The target is ornithine carbamoyltransferase from Pseudomonadota, the enzyme that makes citrulline from ornithine and carbamoyl phosphate.

Target sequence: MTQNLRNRSRQGFETMSPLEVTALLANARTLQRAAQEGTTQPLLKGKNFGLLCEAADHPDAQLFRRAAVELGAHVAHIRPSLSELTTPQEVQHTARVLGRLYDAVECQGMPPALVQLVGGDAGVPVYDGIAGGDHPTARLADQLDGSSPPEDRRRFVLQALLIGTIA

The site takes in a helical stretch from E90 to L101, a strand from H74 to I78, and neighbours including N48, R65, R79 and Y102.

Our starting design is a helical minibinder of 68 residues: SSPVDRFIEKLRRQISERGSLEGFDLEREKRELKKIKIEDPVKRGLLSYAIHIAERYQRDDREQRRRQ

Predicted structure:
């Protein structure tokens, strides 16, 4: 039984079922093999991701962008401005616009409560640091074949997550 | 579809096809939208924030290009 990962919170990723983990890793292994063979398919072609972070050169931002762009997506870097999100109403309106502009949004360096409010109104997946090393799914990369460097294994798991949550 | 929905769709299409709002004539779009009475307060709110986000998108693009 495949379970829907689309609207899962950061904390909800700590409790993925064995079936969900198996399916995710199967997809990540397929991506790993395609990269090793030079046959990676543009599975996210036509998709737009918003990347809300302070610095585009932060390693987490670079990992997210590389993971999505390698699969054919576009990634738009947006610096968050806390002065523009001072009321729940402003957060709600911003979330709805983000959901109409992007197919998914990755938030990095934002308070978890704010990310949850954005996710409640966006109508698309809103991730809370899914490319971060402390994300619950980051360690699943250790279960991929060790013929790829750790950084690549992290990217393949992230790619499987993006495919599984946006569809 | 409403004029607000069409504006947001233009933004979405531009971002999807080009990955940026570089060259998007936001000032012209804003002028055209000011000619239209938008009575739905939800649509007015969405328009306000869509314009704000588009302006920041274009400003951040210009800043990143200057640093490169």
């Amino acid at each position: 039984m495949t379970q829907n990962l689309r609207n899962r919170s950061r904390q909800g990723f700590e409790t993925m079922s064995p079936l969900e983990v198996t399916a995710l890793l199967a997809n990540a292994r397929t991506l790993q093999r395609a990269a090793q063979e030079g046959t990676t398919q543009p599975l996210l072609k036509g998709k737009n991701f918003g990347l809300l972070c302070e610095a585009a050169d932060h390693p987490d931002a670079q990992l997210f962008r590389r993971a999505a762009v390698e699969l054919g997506a576009h990634v738009a870097h947006i610096r968050p401005s806390l002065s523009e999100l001072t009321t729940p109403q402003e957060v709600q309106h911003t979330a709805r616009v983000l959901g109409r502009l992007y197919d998914a949004v990755e938030c990095q360096g934002m308070p978890p409560a704010l990310v949850q409010l954005v996710g409640g109104d966006a109508g698309v997946p809103v991730y809370d640091g899914i490319a971060g090393g402390d994300h619950p799914t980051a360690r699943l990369a250790d279960q991929l074949d060790g013929s790829s460097p750790p950084e690549d294994r992290r990217r393949f798991v992230l790619q499987a997550l993006l495919i599984g949550t946006i569809a | 579809s409403s004029p607000v929905d069409r504006f947001i769709e233009k933004l979405r299409r531009q971002i999807s096809e080009r990955g940026s709002l570089e060259g998007f004539d936001l000032e012209r779009e804003k002028r055209e939208l000011k000619k239209i009475k938008i009575e739905d307060p939800v649509k007015r709110g969405l328009l306000s924030y869509a314009i704000h986000i588009a302006e920041r998108y274009q400003r951040d693009d210009r800043e990143q290009r200057r640093r490169q």

Every structure and binding effect here comes from computation, and none from measurement. Substitutions are always in the binder, and each mutant is ranked against the baseline, the best design so far. At first that is the starting design, whose placement on the target is uncertain.

Can you tell me what I to L at position 15, in the first helix, does to affinity? The isoleucine has no contacts we can trust.

Prediction: It leaves affinity about unchanged. Leucine is similar in size and character, and the binder's placement stays uncertain.

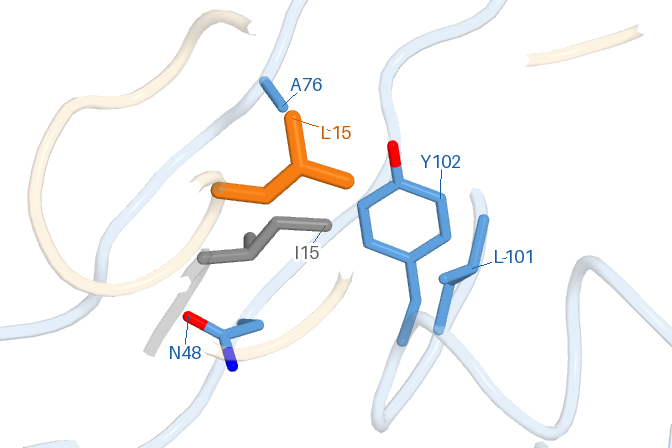
I to L at position 15, with the old side chain in gray, the new in orange, and target N48, A76, L101 and Y102 in blue. Dashes in these pictures mark polar contacts in a single prediction; a bond that most other predictions lack is treated as absent in the text.

Can a mutant with G to N at position 19, in a loop, and H to K at position 52, in the third helix, out-bind the baseline? Neither original residue has a dependable partner.

Prediction: No, it roughly ties. With no reliable bound arrangement, contacts cannot tell us why.

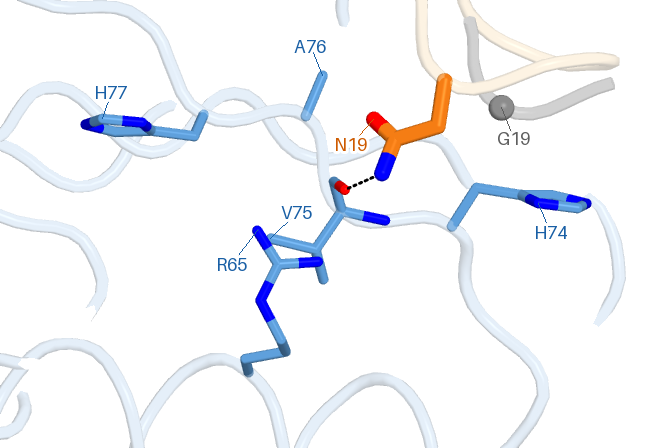
G to N at position 19, with target R65 and H74 to H77.

Does L to F at position 46, a third-helix leucine with unresolved contacts, tighten or loosen the complex?

Prediction: Neither; the modelled complex is about as stable as before. A larger, aromatic side chain does not settle where the binder sits.

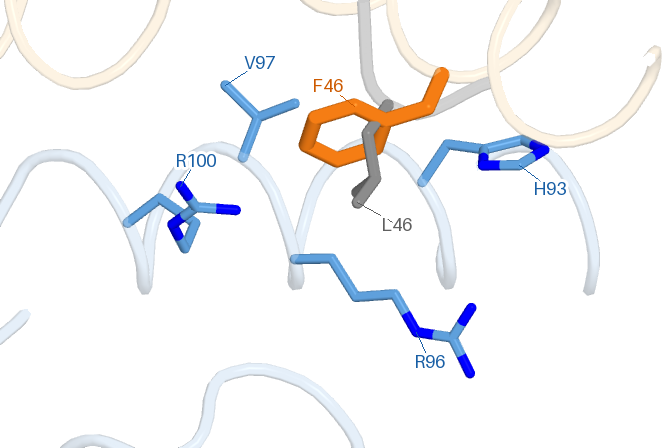
L to F at position 46, with target H93, R96, V97 and R100.

How would you characterise the effect of D to E at position 5 with S to T at position 16? Both lie in the first helix, their partners unknown.

Prediction: Unfavourable; computed binding suffers. Each substitution adds just one carbon, and the docking remains too uncertain to explain the loss.

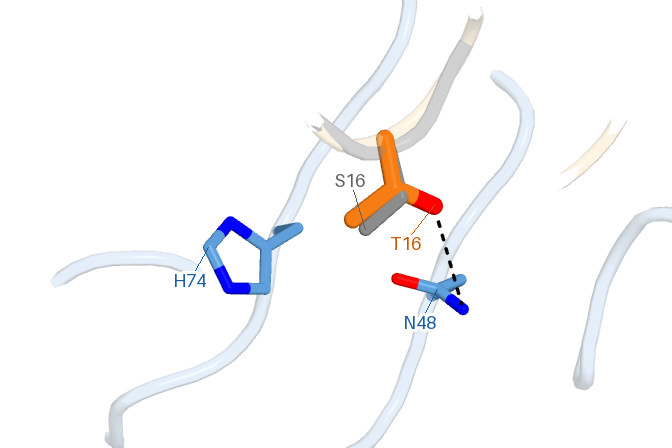
S to T at position 16 near target N48 and H74, with the old binder laid onto the new pose.

What happens to affinity with E to H at position 17, in the first helix, and G to S at position 45, in the third? Again, the old contacts are unresolved.

Prediction: It stays about the same. Binder S45 now rests against target H93, while binder H17 finds no lasting partner. The contact brings no evident gain, so we keep the starting design.

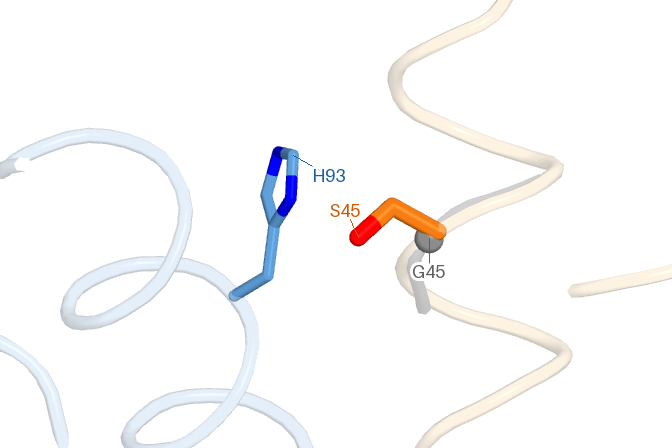
G to S at position 45 near target H93, with the old binder laid onto the new pose.

Can L to E at position 46, together with Y to I at position 49, beat the baseline? Neither third-helix residue has had a definite partner.

Prediction: Yes, modelled binding is far better, and this becomes the baseline. Binder E46 forms salt bridges with target R96 and R100 and touches V97, while binder I49 nestles against target H93, T94 and V97. An acid plausibly suits those arginines, and a branched hydrocarbon the helix surface beside them. The substitutions arrive together, so we cannot credit either alone.

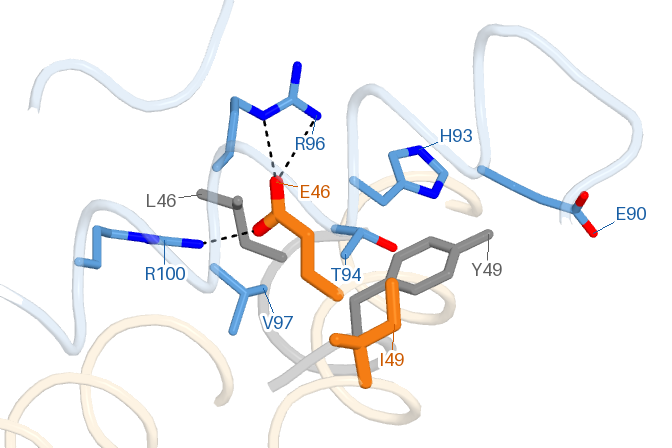
L to E at position 46 and Y to I at position 49, with target H93, T94, R96, V97 and R100.

In the first helix, binder I8 lies against target R100 and L101. Does I to H at position 8 tighten or loosen the complex?

Prediction: It loosens the modelled complex greatly. The binder can no longer be placed reliably, perhaps because a polar ring is a poor partner for leucine and the hydrocarbon stem of arginine.

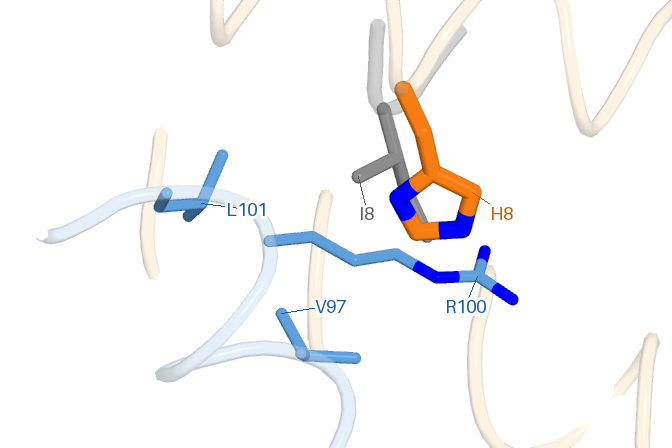
I to H at position 8, with target V97, R100 and L101.

How would you judge I to F at position 8 with S to R at position 16? The isoleucine meets target R100 and L101, and the serine only grazes target G46 and N48.

Prediction: Unfavourable; expected binding suffers. Binder F8 touches target V97 and R100 but misses L101, and binder R16 stays peripheral. Elsewhere, binder A50 and H52 reach target V97 and L82 respectively, but binder Y57 loses its hydrogen bond to target Y102. The bulky ring may shift the interface, though its effect is not isolated.

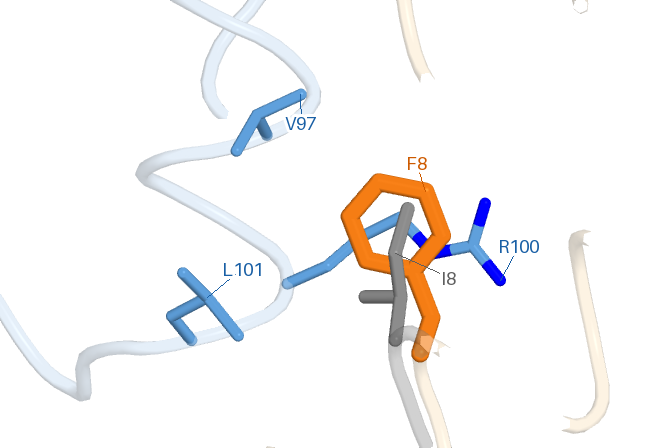
I to F at position 8, with target V97, R100 and L101.

Binder Y57, in the third helix, sits against target A76 and Y102 and hydrogen-bonds to the latter. What does Y to H at position 57 do to affinity?

Prediction: It raises computed affinity, and the histidine joins the baseline. It keeps the same contacts, while binder I15 gains target L101 and binder I53 gains target V97 and L98. The smaller ring probably lets these hydrophobic surfaces draw closer without sacrificing the hydrogen bond.

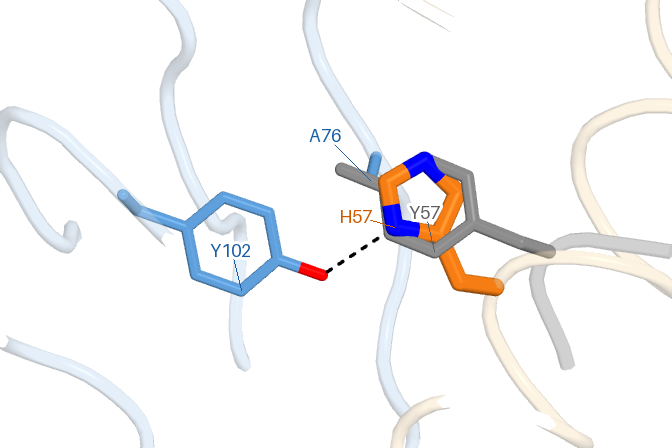
Y to H at position 57, with target A76 and Y102.

Can H to M at position 57 with D to Q at position 60 out-bind this baseline? The histidine engages target A76 and Y102, and the aspartate, a turn further along, touches target H77.

Prediction: No, it falls far short in the model. Binder Q60 hydrogen-bonds to the backbone of target H77 and meets R79, but binder M57 only brushes the histidine's partners, and binder I53 leaves target L98. Losing the ring and its hydrogen bond may be costly, as may losing the acid.

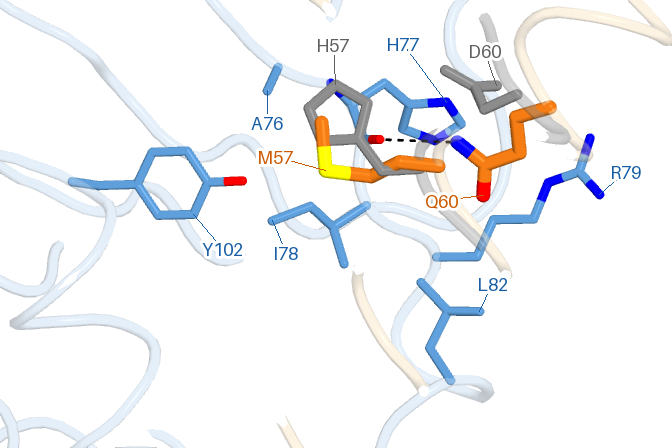
H to M at position 57 and D to Q at position 60 near target A76, H77, R79 and Y102, with the old binder laid onto the new pose.

Binder A50, in the third helix, scarcely reaches target V97. Does A to Y at position 50 tighten or loosen the complex?

Prediction: It loosens the computed complex severely, leaving no trustworthy bound arrangement. There is probably too little room for tyrosine: a light contact need not mean a cavity waiting to be filled.

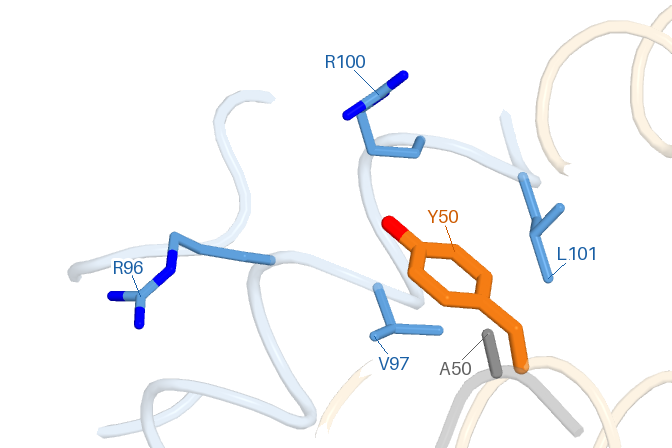
A to Y at position 50, with target R96, V97, R100 and L101.

Binder I15 now rests on target N48, L101 and Y102. Can you tell me what I to R at position 15 does to affinity?

Prediction: It lowers expected affinity sharply. The arginine merely skims target N48, H74, V75 and A76. Although binder I8 regains target L101, binder I53 loses packing with target V97 and L98, and binder H57 with target Y102. A long, charged side chain seems to disrupt this largely hydrophobic cluster.

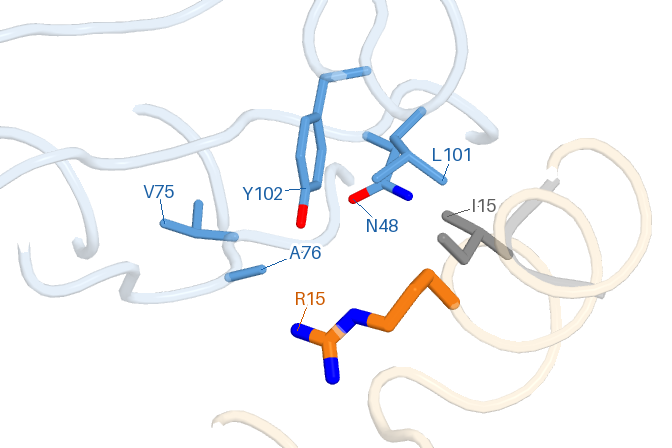
I to R at position 15, with target N48, V75, A76, L101 and Y102.

Can I to E at position 8 with R to G at position 12 outdo the baseline? These first-helix residues currently touch target R100 and L101, respectively.

Prediction: No, modelled binding falls far short, and the binder's position becomes uncertain. An acid near arginine may look attractive, but both substitutions remove packing surface, and glycine tends to weaken a helix. Either could be responsible.

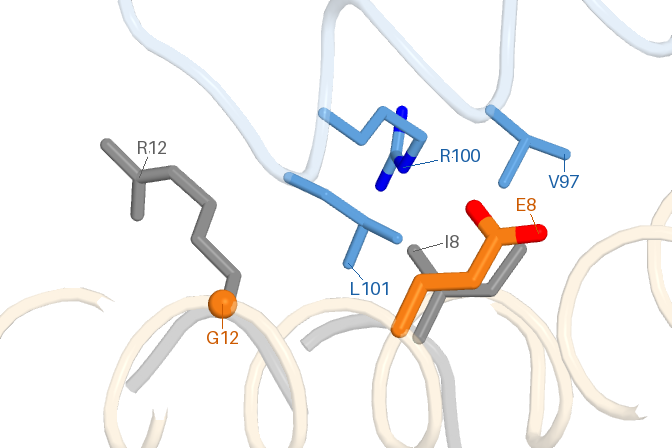
I to E at position 8 and R to G at position 12, with target V97, R100 and L101.

Binder R12 leans on target L101, and binder I49 on target H93, T94 and V97. Do R to K at position 12 and I to Y at position 49 tighten or loosen the complex?

Prediction: They loosen it in the model. The lysine hardly reaches target R100 and L101, and the tyrosine trades target H93 for L98. Binder I15 loses target L101, and binder I53 loses target V97 and L98. The larger ring may prop the surfaces apart, though the lysine could contribute.

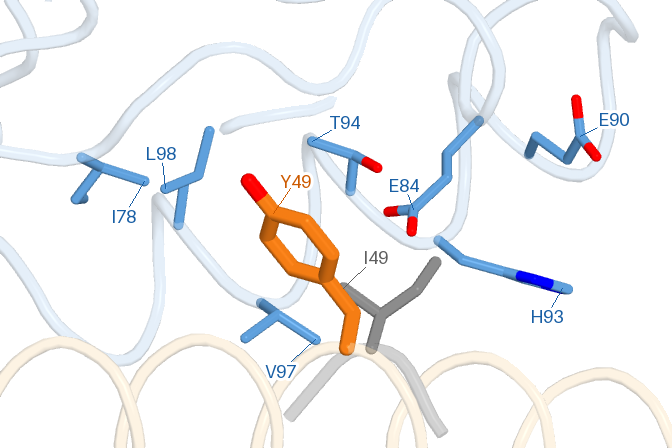
I to Y at position 49, with target H93, T94, V97 and L98.

How would you characterise I to L at position 49 with D to P at position 60? The isoleucine contacts target H93, T94 and V97, and the aspartate target H77.

Prediction: Strongly unfavourable; computed binding suffers badly. The leucine keeps target T94 and V97 but not H93, the proline has no stable partner, and binder I53 again loses target V97 and L98. Proline probably distorts the third helix, but we cannot separate that from leucine's different shape.

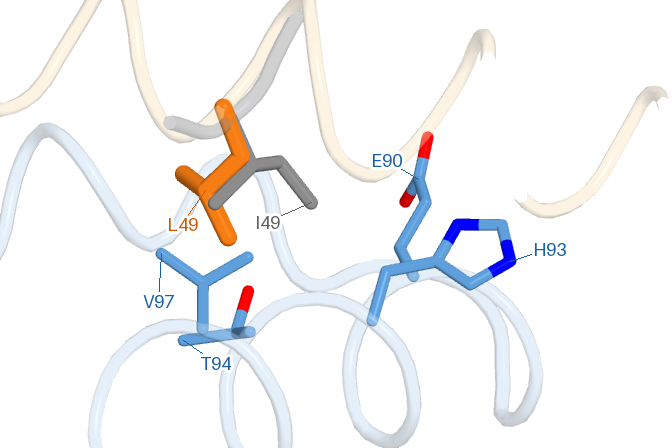
I to L at position 49, with target E90, H93, T94 and V97.

Binder L11, in the first helix, touches target L101. What does L to Y at position 11 do to affinity?

Prediction: It lowers modelled affinity. The tyrosine keeps that contact and hydrogen-bonds to target Y102, while binder R12 bonds to the backbone of target R100. However, binder H57 loses its hold on target Y102, and binder I15 leaves target L101. The new ring appears to compete for a partner that is already well served.

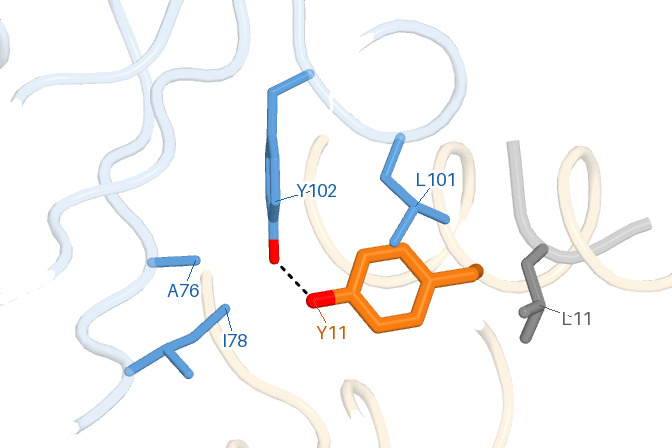
L to Y at position 11, with target A76, I78, L101 and Y102.

Binder R56, in the third helix, lies against target R79, their positive charges close together. Can R to E at position 56 give a mutant that out-binds the baseline?

Prediction: Yes, by a wide computed margin, and it becomes the baseline. Binder E56 lies against target I78 and R79, forming a salt bridge with R79 and a hydrogen bond to its backbone. Binder H52 also bonds to that backbone, and binder I53 gains target I78 and Y102. Turning repulsion into attraction probably draws the helix closer.

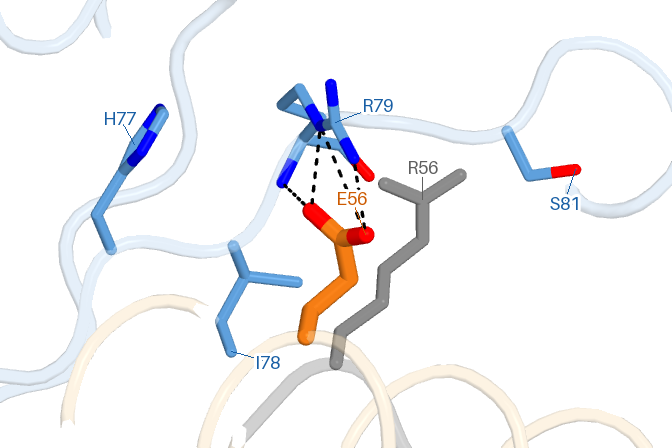
R to E at position 56, with target H77, I78, R79 and S81.

The best design overall, predicted to bind far better than the start, carries L to E at position 46, Y to I at position 49, R to E at position 56 and Y to H at position 57.

Its sequence: SSPVDRFIEKLRRQISERGSLEGFDLEREKRELKKIKIEDPVKRGELSIAIHIAEEHQRDDREQRRRQ

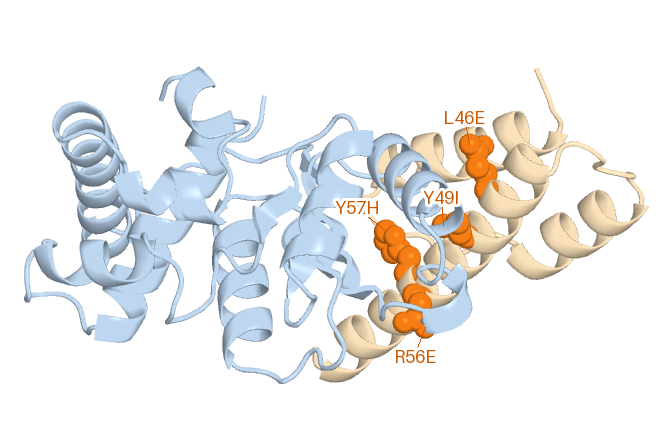
The whole final complex, with the target in pale blue, the binder in pale orange, and side chains that differ from the start as orange spheres.

So what does this target want from a binder? The predictions favour a centre of aliphatic side chains: binder I8, L11, I15, I49 and I53 together cover the target helix from H93 to L101 and the adjoining Y102. They favour a small residue at binder position 50, and at position 57 a compact ring that can hydrogen-bond to target Y102.

Around that centre, they favour acids facing the target's arginines. The clearest case is binder E56 opposite target R79. In the final model, binder D5 and D60 also form salt bridges, with target R100 and R65 respectively, though neither is varied alone. The role of binder E46 is less certain: it arrives alongside I49, and in the final model it touches target H93 and V97 without its earlier salt bridges.

The predictions argue against tyrosine at binder positions 11 and 50, histidine at 8, and arginine at 15 or 56. Paired substitutions also suggest caution with large rings at 8 and 49, and with glycine or proline at helical contact positions. Judge each new contact by what it does to its neighbours, since even an added hydrogen bond can come with weaker predicted binding.